# Side-chain changes in a nanobody against Streptomyces SsgA

The target, an SsgA family sporulation and cell division regulator: MSTPVDATFCYDVDDPFVVRAEFRPMHDSSVTWDLGRDLLDSGTKDTAGAGEVRVWPLLADRGDNSVFLRIGPPRASALFEIDLSGLRAWLRRTYLHVPRGSEADRIDWGALARRLLTDS

The starting nanobody: EVQLVESGGGLVQTGDSLRLSCAASGSSISLMLTAWFRQAPGKQRELVARVHGLDITDYADFAKVRFTISRDTAKQTVYLQMSSLRPEDTAVYYCAVYYRKRAYWGQGTQVTVSS

Here is the predicted structure of the unmutated complex.
Amino acid sequence: MSTPVDATFCYDVDDPFVVRAEFRPMHDSSVTWDLGRDLLDSGTKDTAGAGEVRVWPLLADRGDNSVFLRIGPPRASALFEIDLSGLRAWLRRTYLHVPRGSEADRIDWGALARRLLTDS
Amino acid sequence: EVQLVESGGGLVQTGDSLRLSCAASGSSISLMLTAWFRQAPGKQRELVARVHGLDITDYADFAKVRFTISRDTAKQTVYLQMSSLRPEDTAVYYCAVYYRKRAYWGQGTQVTVSS
Repeated sequence: MSTPVDATFCYDVDDPFVVRAEFRPMHDSSVTWDLGRDLLDSGTKDTAGAGEVRVWPLLADRGDNSVFLRIGPPRASALFEIDLSGLRAWLRRTYLHVPRGSEADRIDWGALARRLLTDS
Repeated sequence: EVQLVESGGGLVQTGDSLRLSCAASGSSISLMLTAWFRQAPGKQRELVARVHGLDITDYADFAKVRFTISRDTAKQTVYLQMSSLRPEDTAVYYCAVYYRKRAYWGQGTQVTVSS
């Protein structure tokens, strides 16, 4: 059974593969998860999963569409319900800033490789 | 904190195949940009292959035909399948990830290809 909760999504262009989701099931508590951006986007269209995360849409007859997000191991997973059109619009804005397939261009692997050689 | 452990390196002959493995811990590799690099003696470390997102892969020119990067998120392991090995492939091979604005590296595994 799912219950609507307050949710906040954050996207940092310098961490381009990840969406941070904060869920507030209670007024003074919160849970934060890192989620794959492409996984979430795929899950707005059809069932998608990776590891202990599963995302899928539910298309209602009246157009009150949802995305369900299950996170965690089989015996201790949490289920969240998110507005489909809202999530889709938010994800679109992230893809305007960092297009799909261009994420790795933001990371200078050469500089990272040189720096780590001197640090090790 | 992400930790990486490479394995599968060794001494092989020209033409042989070898599969490298990189076991990751700390967070799901599905959230990471994961890559294999190599460093031959006297040379700078160079990218071999990378995988990210929903298994989007990219290869250095020298690797496109002979090497395949893959990962198994259930096992938290990244693989590099190398075939038709040549002496110029001799190097220390490193597994690397980028996650939450940080890069993490394994200790490397030696691959030596004899003539």

In the starting model, the binder covered a hydrophobic patch on the target that included F17, I107, W109 and L112, while CDR3 also reached the target's acidic D12, D14, D15 and D34. Every structure and outcome here was computed, not measured. Substitutions are always in the binder, and numbering is sequential along each chain, not an antibody scheme.

## CDR1, CDR3 and the hydrophobic patch

With L to H at position 31 and Y to L at position 98, predicted affinity fell sharply. L31 had rested on the target's V18, D34 and L35, and Y98 had touched its I107 and W109 while hydrogen bonding to its D14 backbone. The mutant had no reliable pose to show which change mattered.

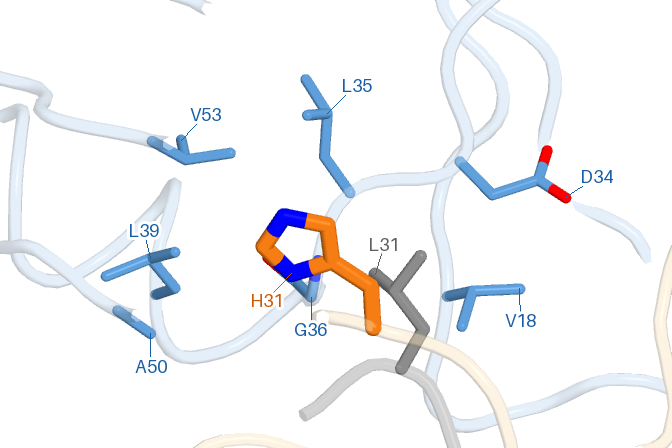
L to H at position 31 near target V18, D34 and L35, with the old side chain gray, the new one orange and target residues blue. The close-ups each come from a single predicted structure, whose polar contacts are dashed; the discussion ignores those that don't recur across predictions.

With L to M at position 31 and L to W at position 33, the binder was predicted to hold the target far less firmly. L33 had sat among the target's F17, A104, I107 and W109. Tryptophan may have been too bulky there, though the mutant could not be placed with confidence.

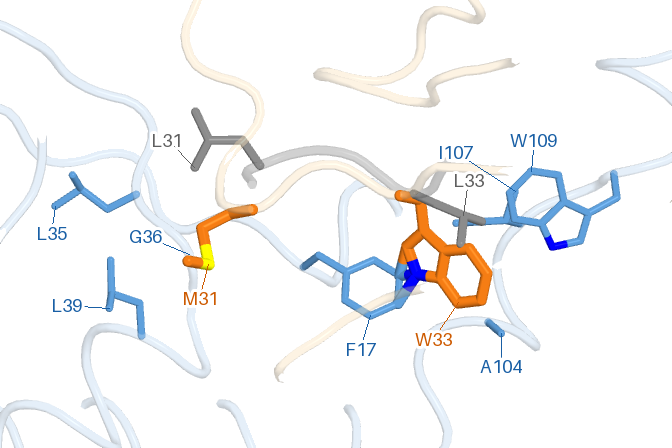
L to W at position 33 and L to M at position 31, with target F17, L35 and W109.

Introduced into the starting design, L to A at position 33 and Y to F at position 98 produced a predicted gain in binding. The smaller A33 still touched the target's F17 and W109. F98, lacking a hydroxyl, gave up the bond to target D14 and lay against target F17 and I107, a plausible setting for a nonpolar ring. This mutant became the best design so far.

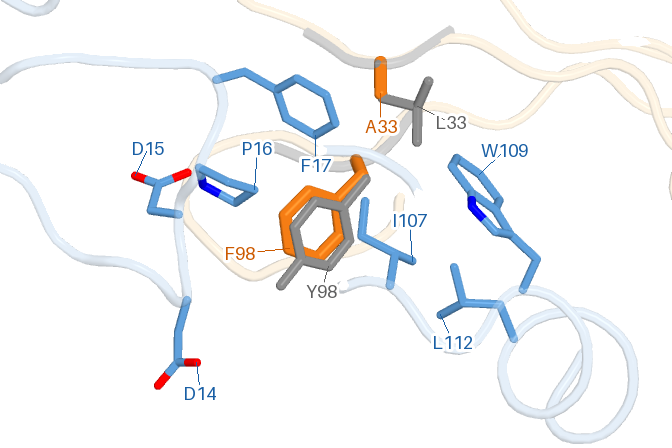
Y to F at position 98 and L to A at position 33, with target F17, I107 and W109.

## CDR2 and the neighbouring loops

With L to K at position 54 and I to H at position 56, predicted affinity fell. L54 had leaned on the target's D38, but K54 only grazed it and formed no salt bridge, despite the opposite charges. Position 56 remained marginal. The binder's R50 also lost its salt bridge to target D105, and its F98 left target F17.

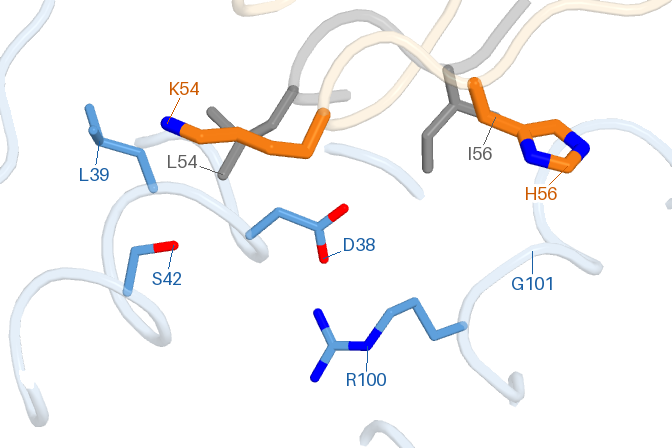
L to K at position 54 and I to H at position 56, with target D38, S42 and G101.

With S to L at position 30 and F to M at position 98, the modelled binder held the target less firmly. L30 made fuller contact with target A50 than serine had, but M98 kept only target I107 and lost F17. A flexible chain may have covered this patch less well than a flat ring.

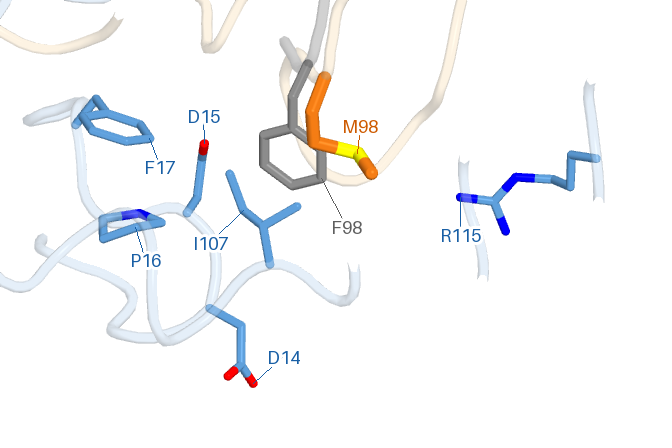
F to M at position 98, with target F17 and I107.

Introduced into the best design so far, S to A at position 30, L to I at position 31 and R to Y at position 50 produced a large predicted loss in binding. R50 had lain against the target's A104 and W109 and paired with its D105, a salt bridge that tyrosine cannot make. With no dependable pose, the cause stayed uncertain.

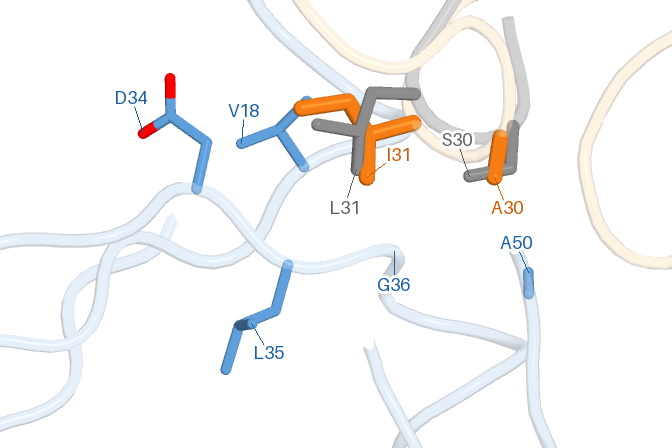
L to I at position 31 and S to A at position 30, with target V18, L35 and A50.

With L to M at position 31, H to Q at position 52 and L to F at position 54, computed affinity dropped. Yet all three gained contacts: M31 reached target G36, Q52 hydrogen bonded to target E103 and the A104 backbone, and F54 spread onto target L39 and S42. The binder's F98 again left target F17, which may have outweighed these additions.

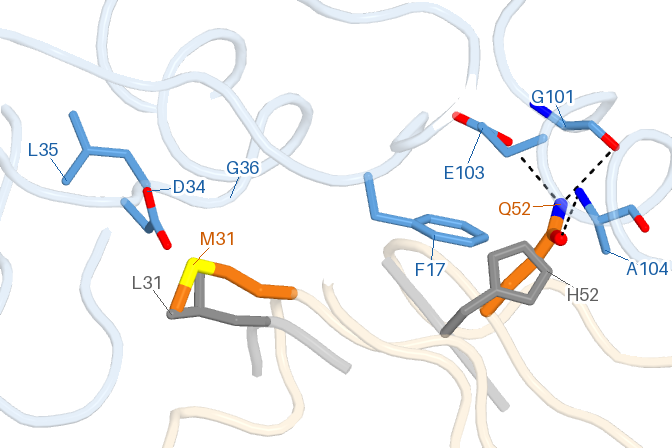
L to M at position 31 and H to Q at position 52, with target L35, G36, E103 and A104.

With R to I at position 50 and R to D at position 100, the predicted grip on the target was far weaker. Both arginines had made salt bridges, to target D105 and D34 respectively. No convincing pose emerged, but an aspartate facing target D34 would be expected to repel it.

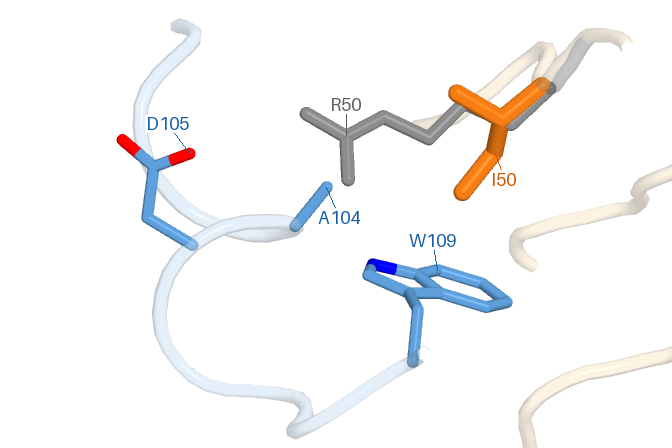
R to I at position 50, laid onto the earlier design's pose, with target A104, D105 and W109.

Made in the best design so far, L to K at position 54 and Y to F at position 104 produced a loss in predicted binding. Neither residue at binder position 104 touched the target steadily, so suspicion fell on K54, which again only brushed target D38. As in the earlier lysine mutant, the binder's R50 lost target D105 and its F98 lost target F17.

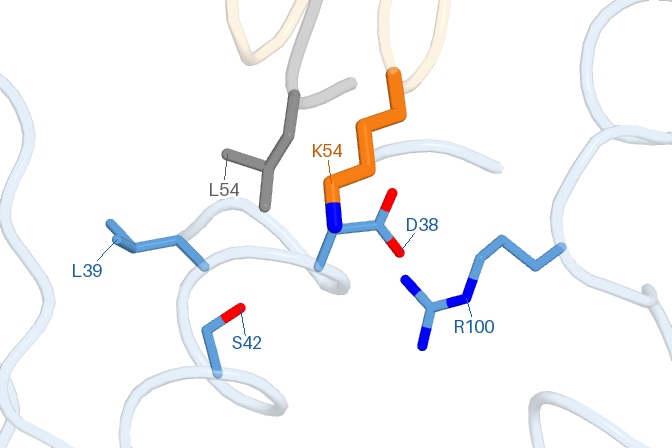
L to K at position 54, with target D38, L39 and S42.

## CDR3 and the acidic residues

With F to S at position 98 and R to K at position 100, predicted affinity fell steeply, and the binding pose was uncertain. Lysine preserved the charge that had paired with target D34, whereas serine removed the ring that had covered target F17 and I107. The lost ring seemed the likelier cause, though neither substitution was tested alone.

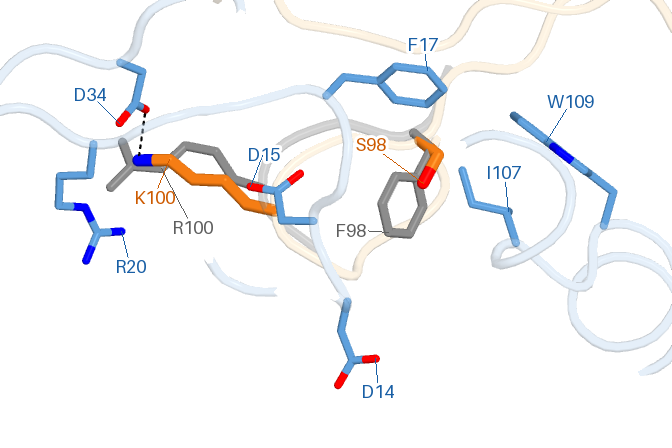
F to S at position 98 and R to K at position 100, with target F17, D34 and I107.

With I to L at position 56 and R to D at position 100, the binder was predicted to hold the target much less firmly. I56 had only skimmed the target's D38 and G101, so its replacement looked mild. The mutant had no trustworthy pose, and charge reversal opposite target D34 was again the main suspect.

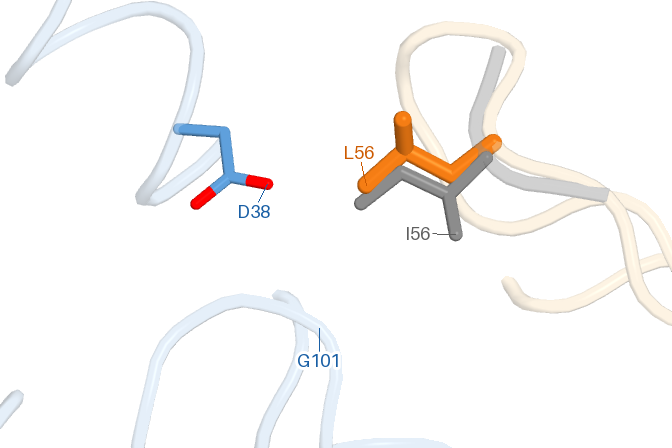
I to L at position 56, laid onto the earlier design's pose, with target D38 and G101.

Introduced into the best design so far, L to H at position 54 and R to S at position 100 lowered predicted binding. H54 stayed on target D38 and hydrogen bonded to the target's own R100. The binder's S100 made a backbone hydrogen bond to target D15 but had no salt bridge to target D34, and its F98 lost target F17. The new hydrogen bonds apparently did not compensate.

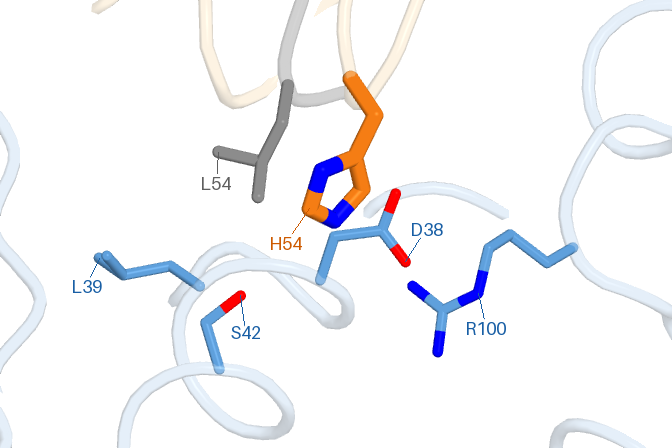
L to H at position 54, with target D38 and R100.

## Around the target's F17 and W109

With L to A at position 31, H to F at position 52 and F to Y at position 98, predicted affinity declined. A31 made only glancing contacts, while F52 touched the target's F17 and A104 as histidine had. Y98 recovered the hydrogen bond to the target's D14 backbone but lost its F17, reversing the earlier exchange.

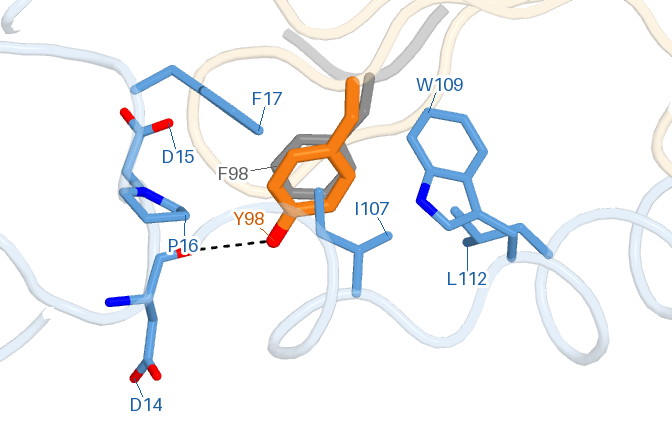
F to Y at position 98, with target D14, F17 and I107.

With L to A at position 31 and A to L at position 103, the modelled binder held the target more firmly. A31 kept only target L35, but the longer L103 reached target W109 as well as L112, and the binder's F98 gained both. Fuller coverage of the hydrophobic patch probably helped. A31 had also appeared in the preceding mutant, so it was no guarantee of a gain. This pair was carried forward.

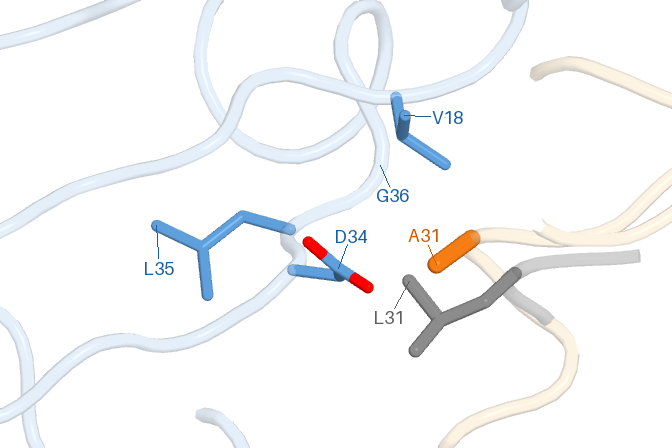
L to A at position 31, with target V18, D34 and L35.

Added to the best design so far, S to D at position 30, A to V at position 35 and H to Y at position 52 produced a gain in predicted binding. D30 settled against target L39, and V35 rested on target W109, which alanine had scarcely reached. Y52 kept the target's F17, G101 and A104, added its E103, and hydrogen bonded to its G101 backbone. Closer packing may have offset the loss of the salt bridge between binder R50 and target D105. All three substitutions were kept, and their shares could not be separated.

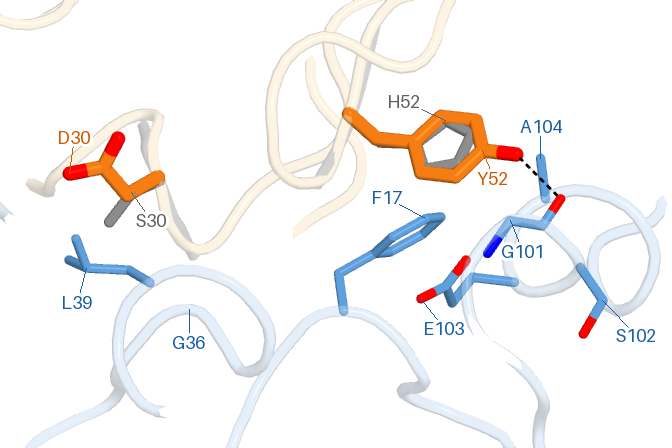
H to Y at position 52 and S to D at position 30, with target F17, L39, G101 and E103.

With Y to R at position 52 and F to Y at position 98, computed affinity fell sharply, leaving no well-defined pose. Both original rings had touched target F17, and F98 had also covered target I107, W109 and L112. Adding a charge and a hydroxyl beside this nonpolar surface may have disrupted the packing.

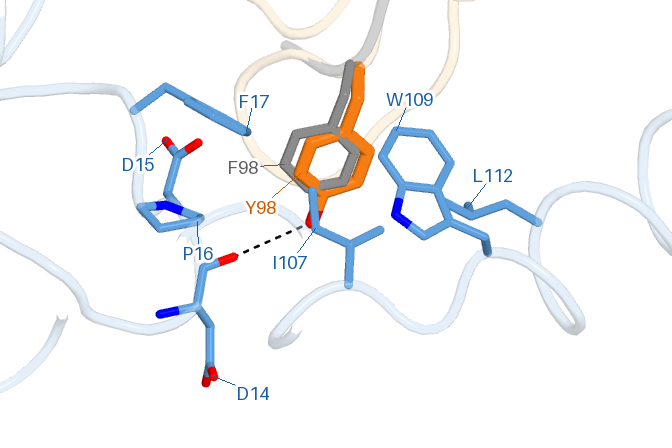
F to Y at position 98, with target F17, I107, W109 and L112.

## What this target wants

The best design overall combined D30, A31, A33, V35, Y52, F98 and L103. Its modelled interface was confident, and its predicted binding was far better than that of the start.

Its sequence: EVQLVESGGGLVQTGDSLRLSCAASGSSIDAMATVWFRQAPGKQRELVARVYGLDITDYADFAKVRFTISRDTAKQTVYLQMSSLRPEDTAVYYCAVFYRKRLYWGQGTQVTVSS

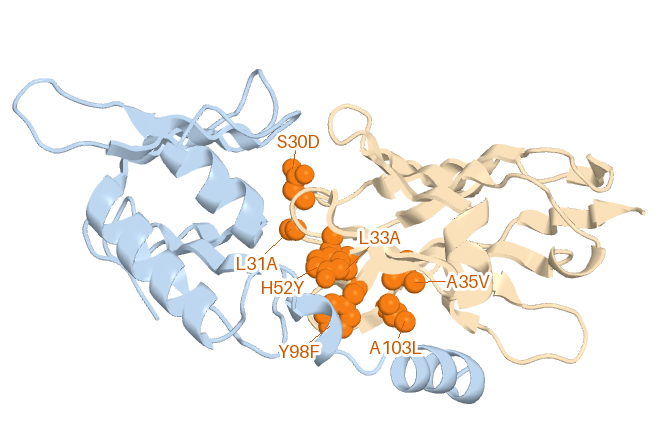
The final complex, with the target pale blue, the binder pale orange and side chains that differ from the start as orange spheres.

The predictions favored nonpolar coverage of the target's F17, I107, W109 and L112. On the binder, that meant phenylalanine at 98, a small residue at 33, and aliphatic side chains at 35 and 103. Tyrosine at 52 supplied both a ring against target F17 and a hydrogen bond to the target's backbone. At the acidic edge, the favored designs kept binder R100 and K101, paired with target D34 and D12. They also kept binder R50 against target W109, though its salt bridge was dispensable, and binder L54 against target D38.

Because substitutions always came in groups, the warnings are inferences. The predictions argued against tryptophan at binder position 33, lysine at 54, an acid at 100, and trading away the phenylalanine at 98. Extra hydrogen bonds did not rescue mutants in which binder position 98 lost touch with the target's F17.